# Designing a minibinder for a Latilactobacillus DUF2513 protein

The surface covered by the binder is a stretch of strands and a neighbouring loop on the target, a DUF2513 domain-containing protein from Latilactobacillus. An 86-residue minibinder lays its first two helices against it. All structures and binding effects here are computed, not measured.

Target sequence: MKLNHDCVRDVLLEIESFPLRDFPLQLADLKKTPDQYSLEDTVYSLQQLMDAGYITGTCKMDFAGNYMLIIRTITWEGNKFLDNIRNPKIWSETTTTVAKKVGNASLNILSSVASKLITSSLGL

Starting binder: DSPVERRARGIKGQIPAHKAEFIRLVGEVRDNSPELEKLEDDVLLQMIAIQQAPPPAVAELARTLLRLYDELRAELDRIKARERNQ

Folding the sequences together gives this model.
């Protein structure tokens, strides 16, 4: 399945919008991202974020093939990633660069490109 | 709706209260361990499984949730004892 990069960014922003007392979140708690991108894109984005260590949680399937998904926290690395991609200009440059240079990319490539663009903009 | 459907709806309607109890219980300890984390996951996954289950399966899954809570409380008691000794 192809990773939708905008879905990754938007699901992280949605997770961040919850107050701490509402955690852990379940898939049913996410209203915006599955409506905008589909359930399948949302679940895939969450699985990739968990695999990358940007969020903590669990994703499993029940006997009927429905997803059971728990989101606990955005990790320190996930917060760094989110902060780098929060700026729409940085995000647009990141996704455009990845699309033109590589076509499609993992979160590792997105994170590296976004980090370099932030560092460059700060003269570091 | 059938009696089975009504019972299932009643049980599913209790899940928000079960989640609130879960959050209260795990907030009683400062430390986390792999054993506690596994029990927490099992409890949370069971609540999700109940919400997603067809009506005839809900009661059995709810009994399992109650057993998982017993295990969670026992593990929390052990951790509280260790934290008191620190």
């Amino acid at each position: 399945m192809k990773l939708n990069h905008d879905c990754v960014r938007d699901v992280l922003l949605e997770i961040e919008s919850f107050p701490l007392r509402d955690f852990p979140l379940q898939l049913a708690d996410l209203k915006k991202t599955p409506d905008q991108y589909s359930l399948e894109d949302t679940v895939y984005s969450l699985q990739q974020l968990m695999d990358a260590g940007y969020i903590t949680g669990t994703c499993k399937m029940d006997f009927a093939g429905n997803y059971m998904l728990i989101i606990r926290t955005i990790t320190w690395e996930g917060n760094k990633f989110l902060d780098n991609i929060r700026n729409p200009k940085i995000w647009s440059e990141t996704t455009t660069t990845v699309a033109k240079k590589v076509g499609n990319a993992s979160l590792n490539i997105l994170s590296s490109v976004a980090s370099k663009l932030i560092t460059s903009s700060l003269g570091l | 709706d059938s009696p089975v459907e009504r019972r299932a709806r009643g049980i599913k309607g209790q899940i928000p209260a079960h989640k609130a109890e879960f959050i209260r219980l795990v907030g009683e300890v400062r430390d986390n361990s792999p054993e506690l984390e596994k029990l927490e996951d099992d409890v949370l996954l069971q609540m999700i499984a109940i919400q997603q289950a067809p009506p005839p399966a809900v009661a059995e899954l709810a009994r399992t949730l109650l057993r998982l809570y017993d295990e969670l409380r026992a593990e929390l008691d052990r951790i509280k004892a260790r934290e008191r000794n620190q």

Every substitution is in the binder, and each candidate is built from, and compared with, the best design so far.

## Candidate 1

What does Ile23→Val/Glu37→Lys/Gln52→Thr do to the starting design?

Prediction: It comes out behind, with no reliable pose. Beforehand, Ile23 and Glu37 only graze the target, while Gln52, on helix 2, hydrogen-bonds to the target's Asp62. Threonine may be too short for that bond, though any of the substitutions could contribute.

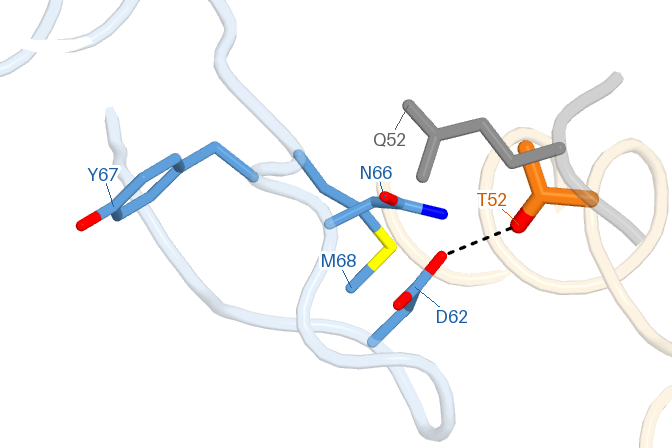
Gln52→Thr near Asp62, Asn66, Tyr67 and Met68, with the old side chain gray, the new one orange and target residues blue. Here and below, any dashes link polar atoms that lie close in one sampled model; the text follows the consensus of the predictions, so the two can differ.

## Candidate 2

How does Ile23→Leu/Leu45→Phe/Gln52→Arg fare?

Prediction: Computed binding goes down, and the binder's placement becomes uncertain. Leu45, on helix 2, starts out against the target's Lys60 and Ile70, where a rigid ring may fit poorly. Arginine could in principle pair with the target's Asp62, but no benefit is evident in this combination.

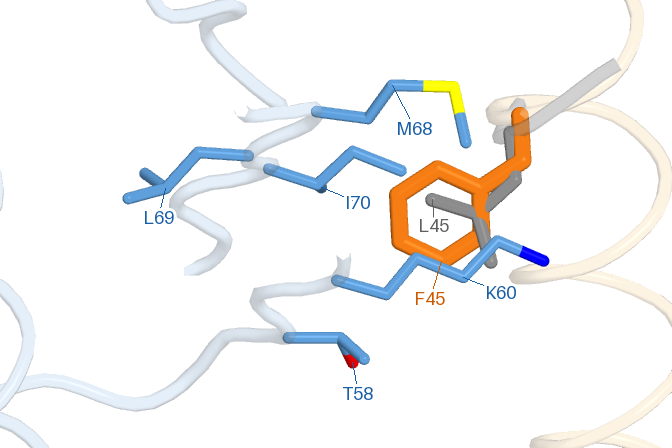
Leu45→Phe beside the target's Thr58, Lys60, Met68 and Ile70.

## Candidate 3

What follows from Lys19→Met/Ile23→Pro/Glu37→Asp?

Prediction: The modelled interface deteriorates sharply, leaving no dependable pose. Methionine cannot make the side-chain hydrogen bond that Lys19 offers the backbone of the target's Pro24. Proline, lacking a backbone NH, may also distort helix 1 where it faces the target's loop.

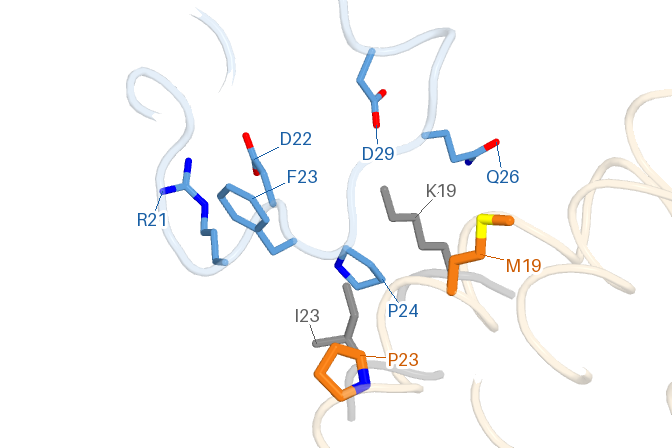
Lys19→Met/Ile23→Pro with the target's Arg21, Asp22, Phe23 and Pro24.

## Candidate 4

Where does Phe22→Tyr/Glu37→Arg/Ile79→Thr leave the design?

Prediction: It comes out ahead. Phe22, on helix 1, has no stable contact, whereas Tyr22 rests on the target's Phe23 and hydrogen-bonds to its Arg72. Arg37 also lies against that arginine, despite their like charges, and Thr79, on helix 3, makes no lasting contact. Tyrosine's pairing of ring and hydroxyl is the likeliest benefit, although it is not isolated. All three substitutions carry forward.

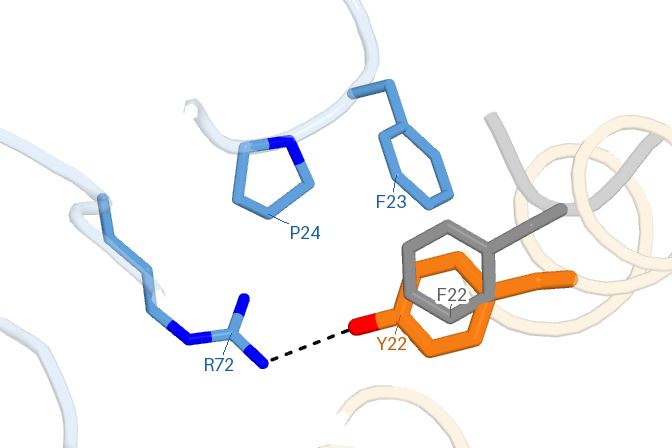
Phe22→Tyr among the target's Phe23, Pro24 and Arg72.

## Candidate 5

What is the effect of Lys19→Glu/Arg37→Phe?

Prediction: Computed binding drops steeply, and no convincing pose remains. In the best design so far, Lys19 lies on the target's Phe23 and Arg37 on its Arg72. Glutamate is shorter than lysine and oppositely charged, so it may suit the aromatic ring less well. Removing the like charge at position 37 does not rescue the pair.

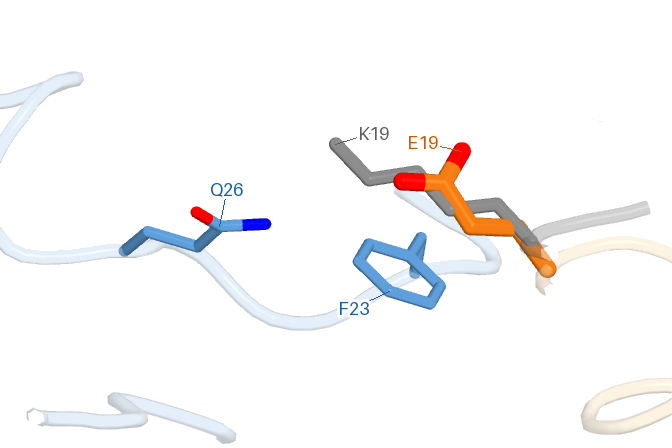
Lys19→Glu near the target's Phe23 and Gln26.

## Candidate 6

How does Glu21→Arg/Tyr22→Phe/Leu44→Val/Gln52→Asn compare?

Prediction: The modelled interface deteriorates. Phe22 still meets the target's Phe23 but has no hydroxyl for Arg72. Asn52, a carbon shorter than glutamine, loses the hydrogen bonds to the target's Asp62 and Tyr67 backbone. Val44 keeps leucine's partners, and position 21 stays out of contact. The lost bonds probably outweigh a new salt bridge from the binder's Asp42 to the target's Lys60.

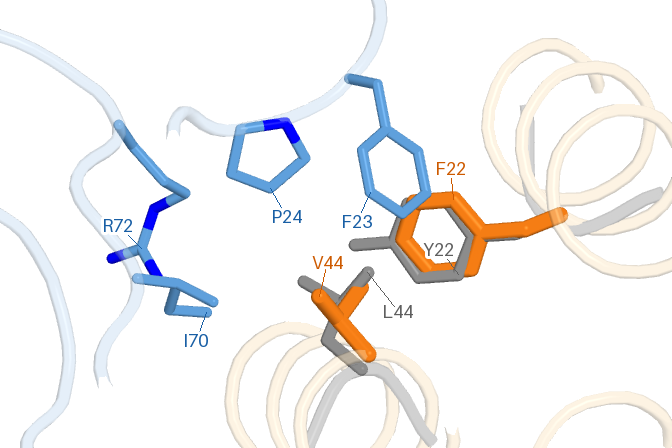
Leu44→Val/Tyr22→Phe with the target's Phe23, Pro24, Ile70 and Arg72.

## Candidate 7

What comes of Lys19→Arg/Glu40→Gln?

Prediction: Computed binding is essentially unchanged. Arginine, also long and positive, takes over lysine's place on the target's Phe23. Position 40, on helix 2, only brushes the target's Arg72 with either side chain. The binder's Leu45 picks up the target's Ile70 to no clear advantage, and neither substitution is kept.

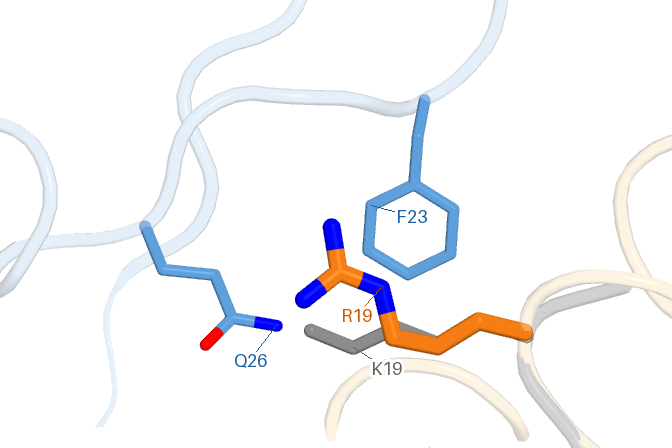
Lys19→Arg beside the target's Phe23 and Gln26.

## Candidate 8

How does the binder respond to Tyr22→Asp/Ile23→Ala/Leu45→Phe?

Prediction: Predicted affinity falls a long way, and the pose is unresolved. Tyr22 and Ile23 both cover the target's Phe23 beforehand, and the smaller replacements probably leave it exposed. Phenylalanine may again be awkward at position 45, where leucine sits on the target's Thr58, Lys60 and Met68.

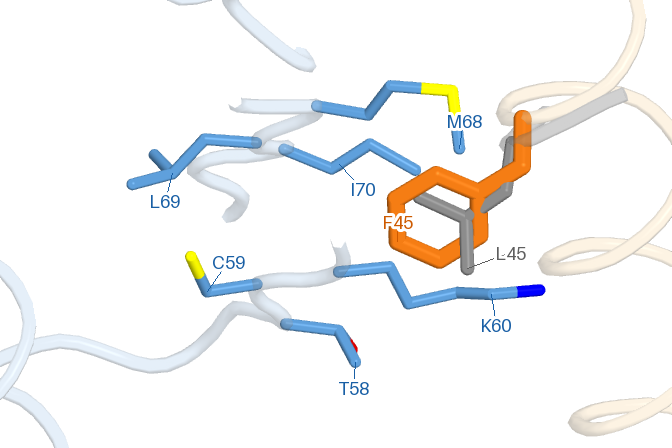
Leu45→Phe with the target's Thr58, Lys60, Met68 and Ile70.

## Candidate 9

What does Glu35→Ala/Glu40→Gln do, with both substitutions on helix 2?

Prediction: Predicted affinity holds about level. Position 35 has no persistent contact before or after, and position 40 stays at the fringe of the target's Arg72. The binder's Arg37 stops leaning on that arginine, which suggests the contact matters little. The best design so far stands.

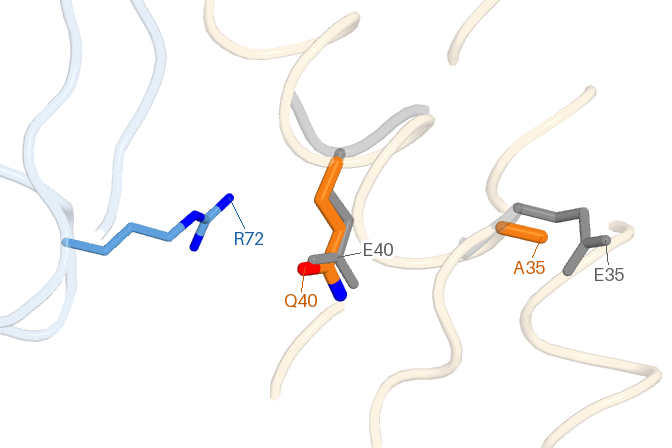
Glu40→Gln/Glu35→Ala with the target's Arg72.

## Candidate 10

What happens with Lys19→Arg/Gly27→Arg/Glu40→Gln/Leu76→Val?

Prediction: Predicted affinity rises. Where Gly27 offers no side chain, Arg27 reaches from helix 1 to lie against the target's Asp22 and form a salt bridge. The binder's Tyr22 also gains the target's Pro24, and Leu45 gains Ile70. Arg19 and Gln40 together are neutral in candidate 7, and Val76, on helix 3, makes no stable contact, so the salt bridge is the most plausible cause. All four are kept.

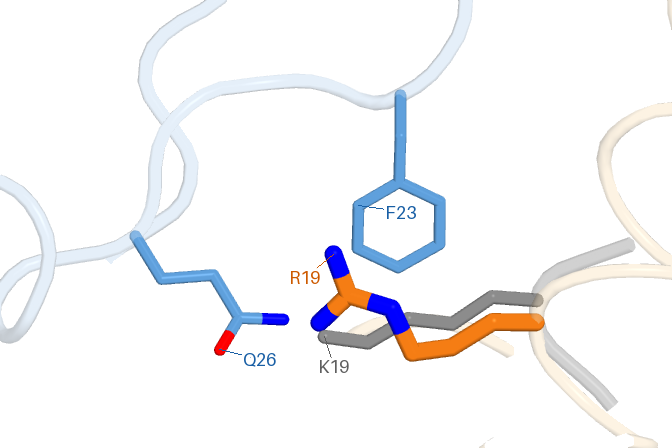
Lys19→Arg next to the target's Phe23 and Gln26.

## Candidate 11

How does Gln40→Ile/Gln52→Asn turn out?

Prediction: It comes out far behind, without a trustworthy pose. Gln40 hardly meets the target, while Gln52 bonds to its Asp62. Asparagine probably falls short, as in candidate 6, though a cost from isoleucine cannot be excluded.

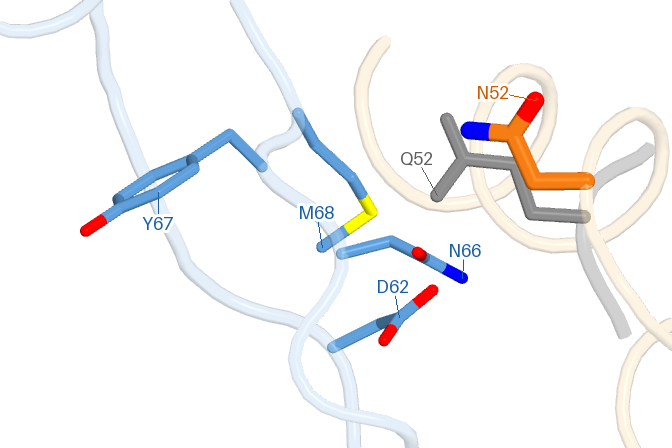
Gln52→Asn near the target's Asp62, Asn66, Tyr67 and Met68.

## Candidate 12

What results from Arg19→Ile/Tyr22→Ile/Gln52→Asn?

Prediction: Computed binding goes down heavily, and the binder finds no settled position. Arg19 and Tyr22 both lie on the target's Phe23, and isoleucine has neither arginine's reach nor tyrosine's hydroxyl for the target's Arg72. With position 52 shortened too, several anchors are probably weakened at once.

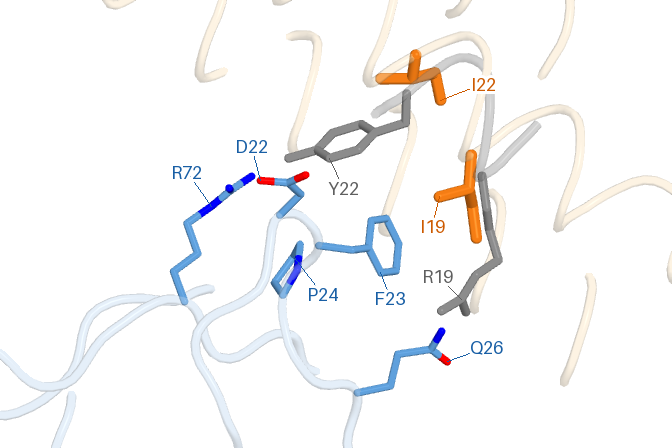
Tyr22→Ile/Arg19→Ile with the target's Asp22, Phe23, Pro24 and Arg72.

## Candidate 13

How does Arg19→Phe/Arg37→Gln/Leu45→Tyr/Ile48→Glu perform?

Prediction: The modelled interface deteriorates severely, with no credible pose. Leu45 and Ile48 together cover the target's Met68 beforehand. Tyrosine may crowd that patch, and glutamate would bring a charge onto its nonpolar surface. The arginines lying on the target's Phe23 and Arg72 go too, so the cause cannot be singled out.

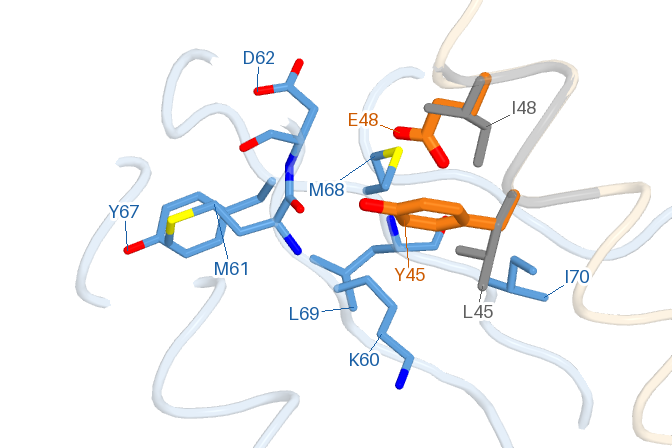
Leu45→Tyr/Ile48→Glu, laid onto the earlier design's pose, near the target's Lys60, Met68 and Ile70.

## Candidate 14

What does Asp1→Ser/Leu44→Val change?

Prediction: The modelled interface improves. Position 1 has no steady contact either way, and Val44, like leucine, sits on the target's Phe23, Pro24 and Ile70. The target's Ile70 loses the binder's Leu45 but gains Asp41. A smaller side chain may let helix 2 settle differently, though the contacts do not clearly explain the gain. Candidate 6, which also contains Val44, probably suffers from its other substitutions. Both changes carry forward.

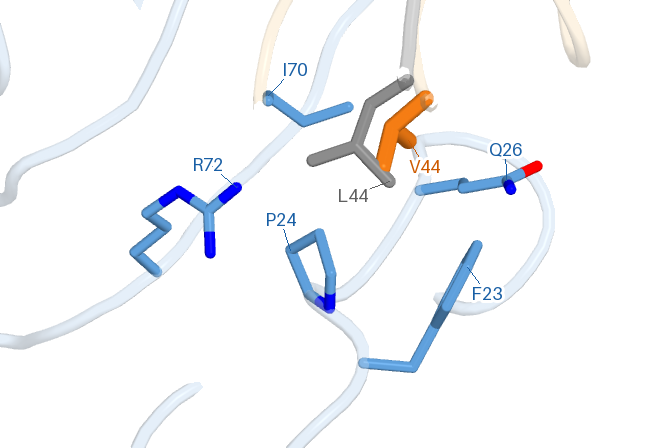
Leu44→Val among the target's Phe23, Pro24 and Ile70.

## Candidate 15

What is the outcome of Arg27→His/Gln52→Met?

Prediction: Predicted affinity falls. His27 still touches the target's Asp22, but a hydrogen bond replaces the salt bridge. Met52 lies against the target's Asn66 and Met68 and gives up the bond to Asp62. The new contacts apparently do not make up for the lost polar pairings.

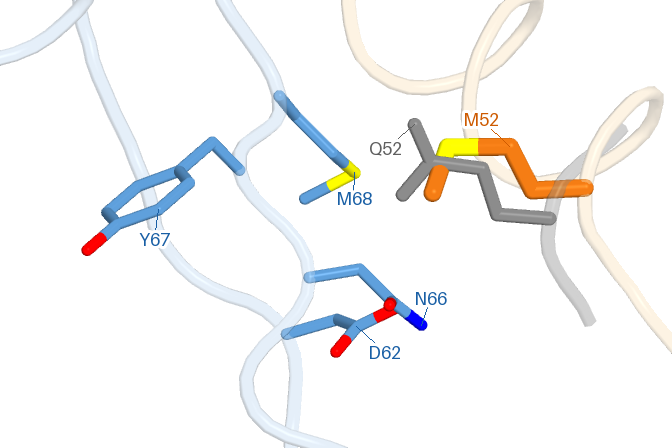
Gln52→Met with the target's Asp62, Asn66, Tyr67 and Met68.

## Candidate 16

Where does Ile48→Val/Ala53→Lys leave the design?

Prediction: It comes out far behind. Val48 keeps isoleucine's contacts with the target's Gln26 and Met68. In the loop after helix 2, Lys53 forms a salt bridge with the target's Asp62, which alanine does not engage, while Gln52 loses its bond to that aspartate. Lysine may displace the glutamine, and valine may fill its space less well, but the contacts only partly explain so large a drop.

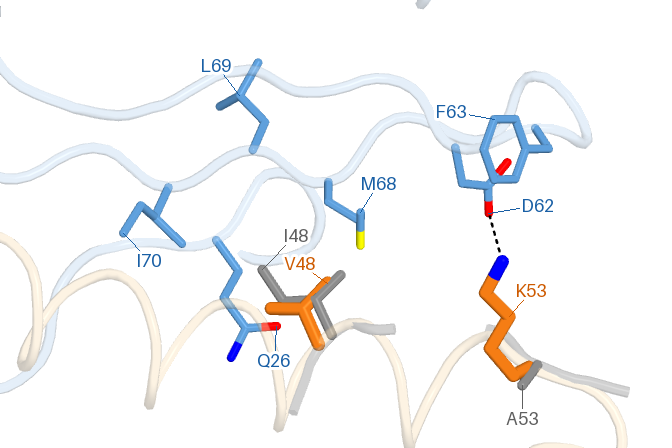
Ile48→Val/Ala53→Lys near the target's Gln26, Asp62, Met68 and Ile70.

## What this target wants

The best design overall is candidate 14, which comes out far ahead of the start in the prediction and has a confidently modelled interface.

Final binder: SSPVERRARGIKGQIPAHRAEYIRLVREVRDNSPELRKLQDDVVLQMIAIQQAPPPAVAELARTLLRLYDELRAEVDRTKARERNQ

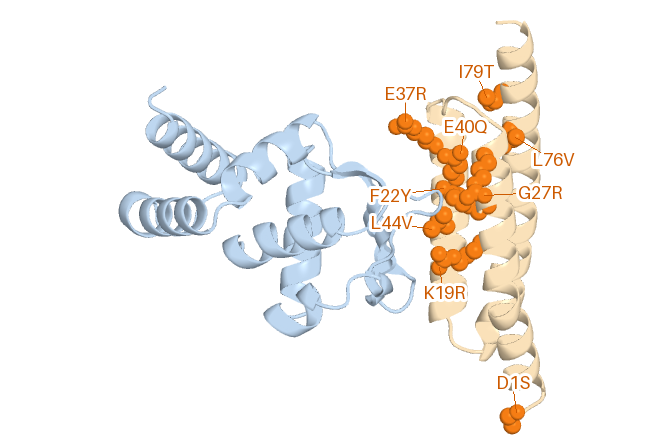
The final complex, with the target pale blue, the binder pale orange and side chains that differ from the start as orange spheres.

The predictions favor a nonpolar centre ringed by polar anchors. The binder's Arg19, Tyr22, Ile23, Val44 and Met47 gather around the target's Phe23, with a long positive side chain, lysine or arginine, suiting position 19. Aliphatic Val44, Leu45 and Ile48 between them cover the target's Ile70 and Met68.

Around that centre, the predictions favor tyrosine at 22 to hydrogen-bond with the target's Arg72, arginine at 27 to pair with its Asp22, and glutamine at 52 to reach its Asp62. The binder's Asp41, never varied, bonds to the target's Thr58 and Arg72.

They disfavor candidates that replace Tyr22 or Gln52, put a ring at 45, bring proline into helix 1, place glutamate at 19 or 48, or combine Val48 with Lys53. Because these substitutions always come with others, each warning is an inference about the individual position.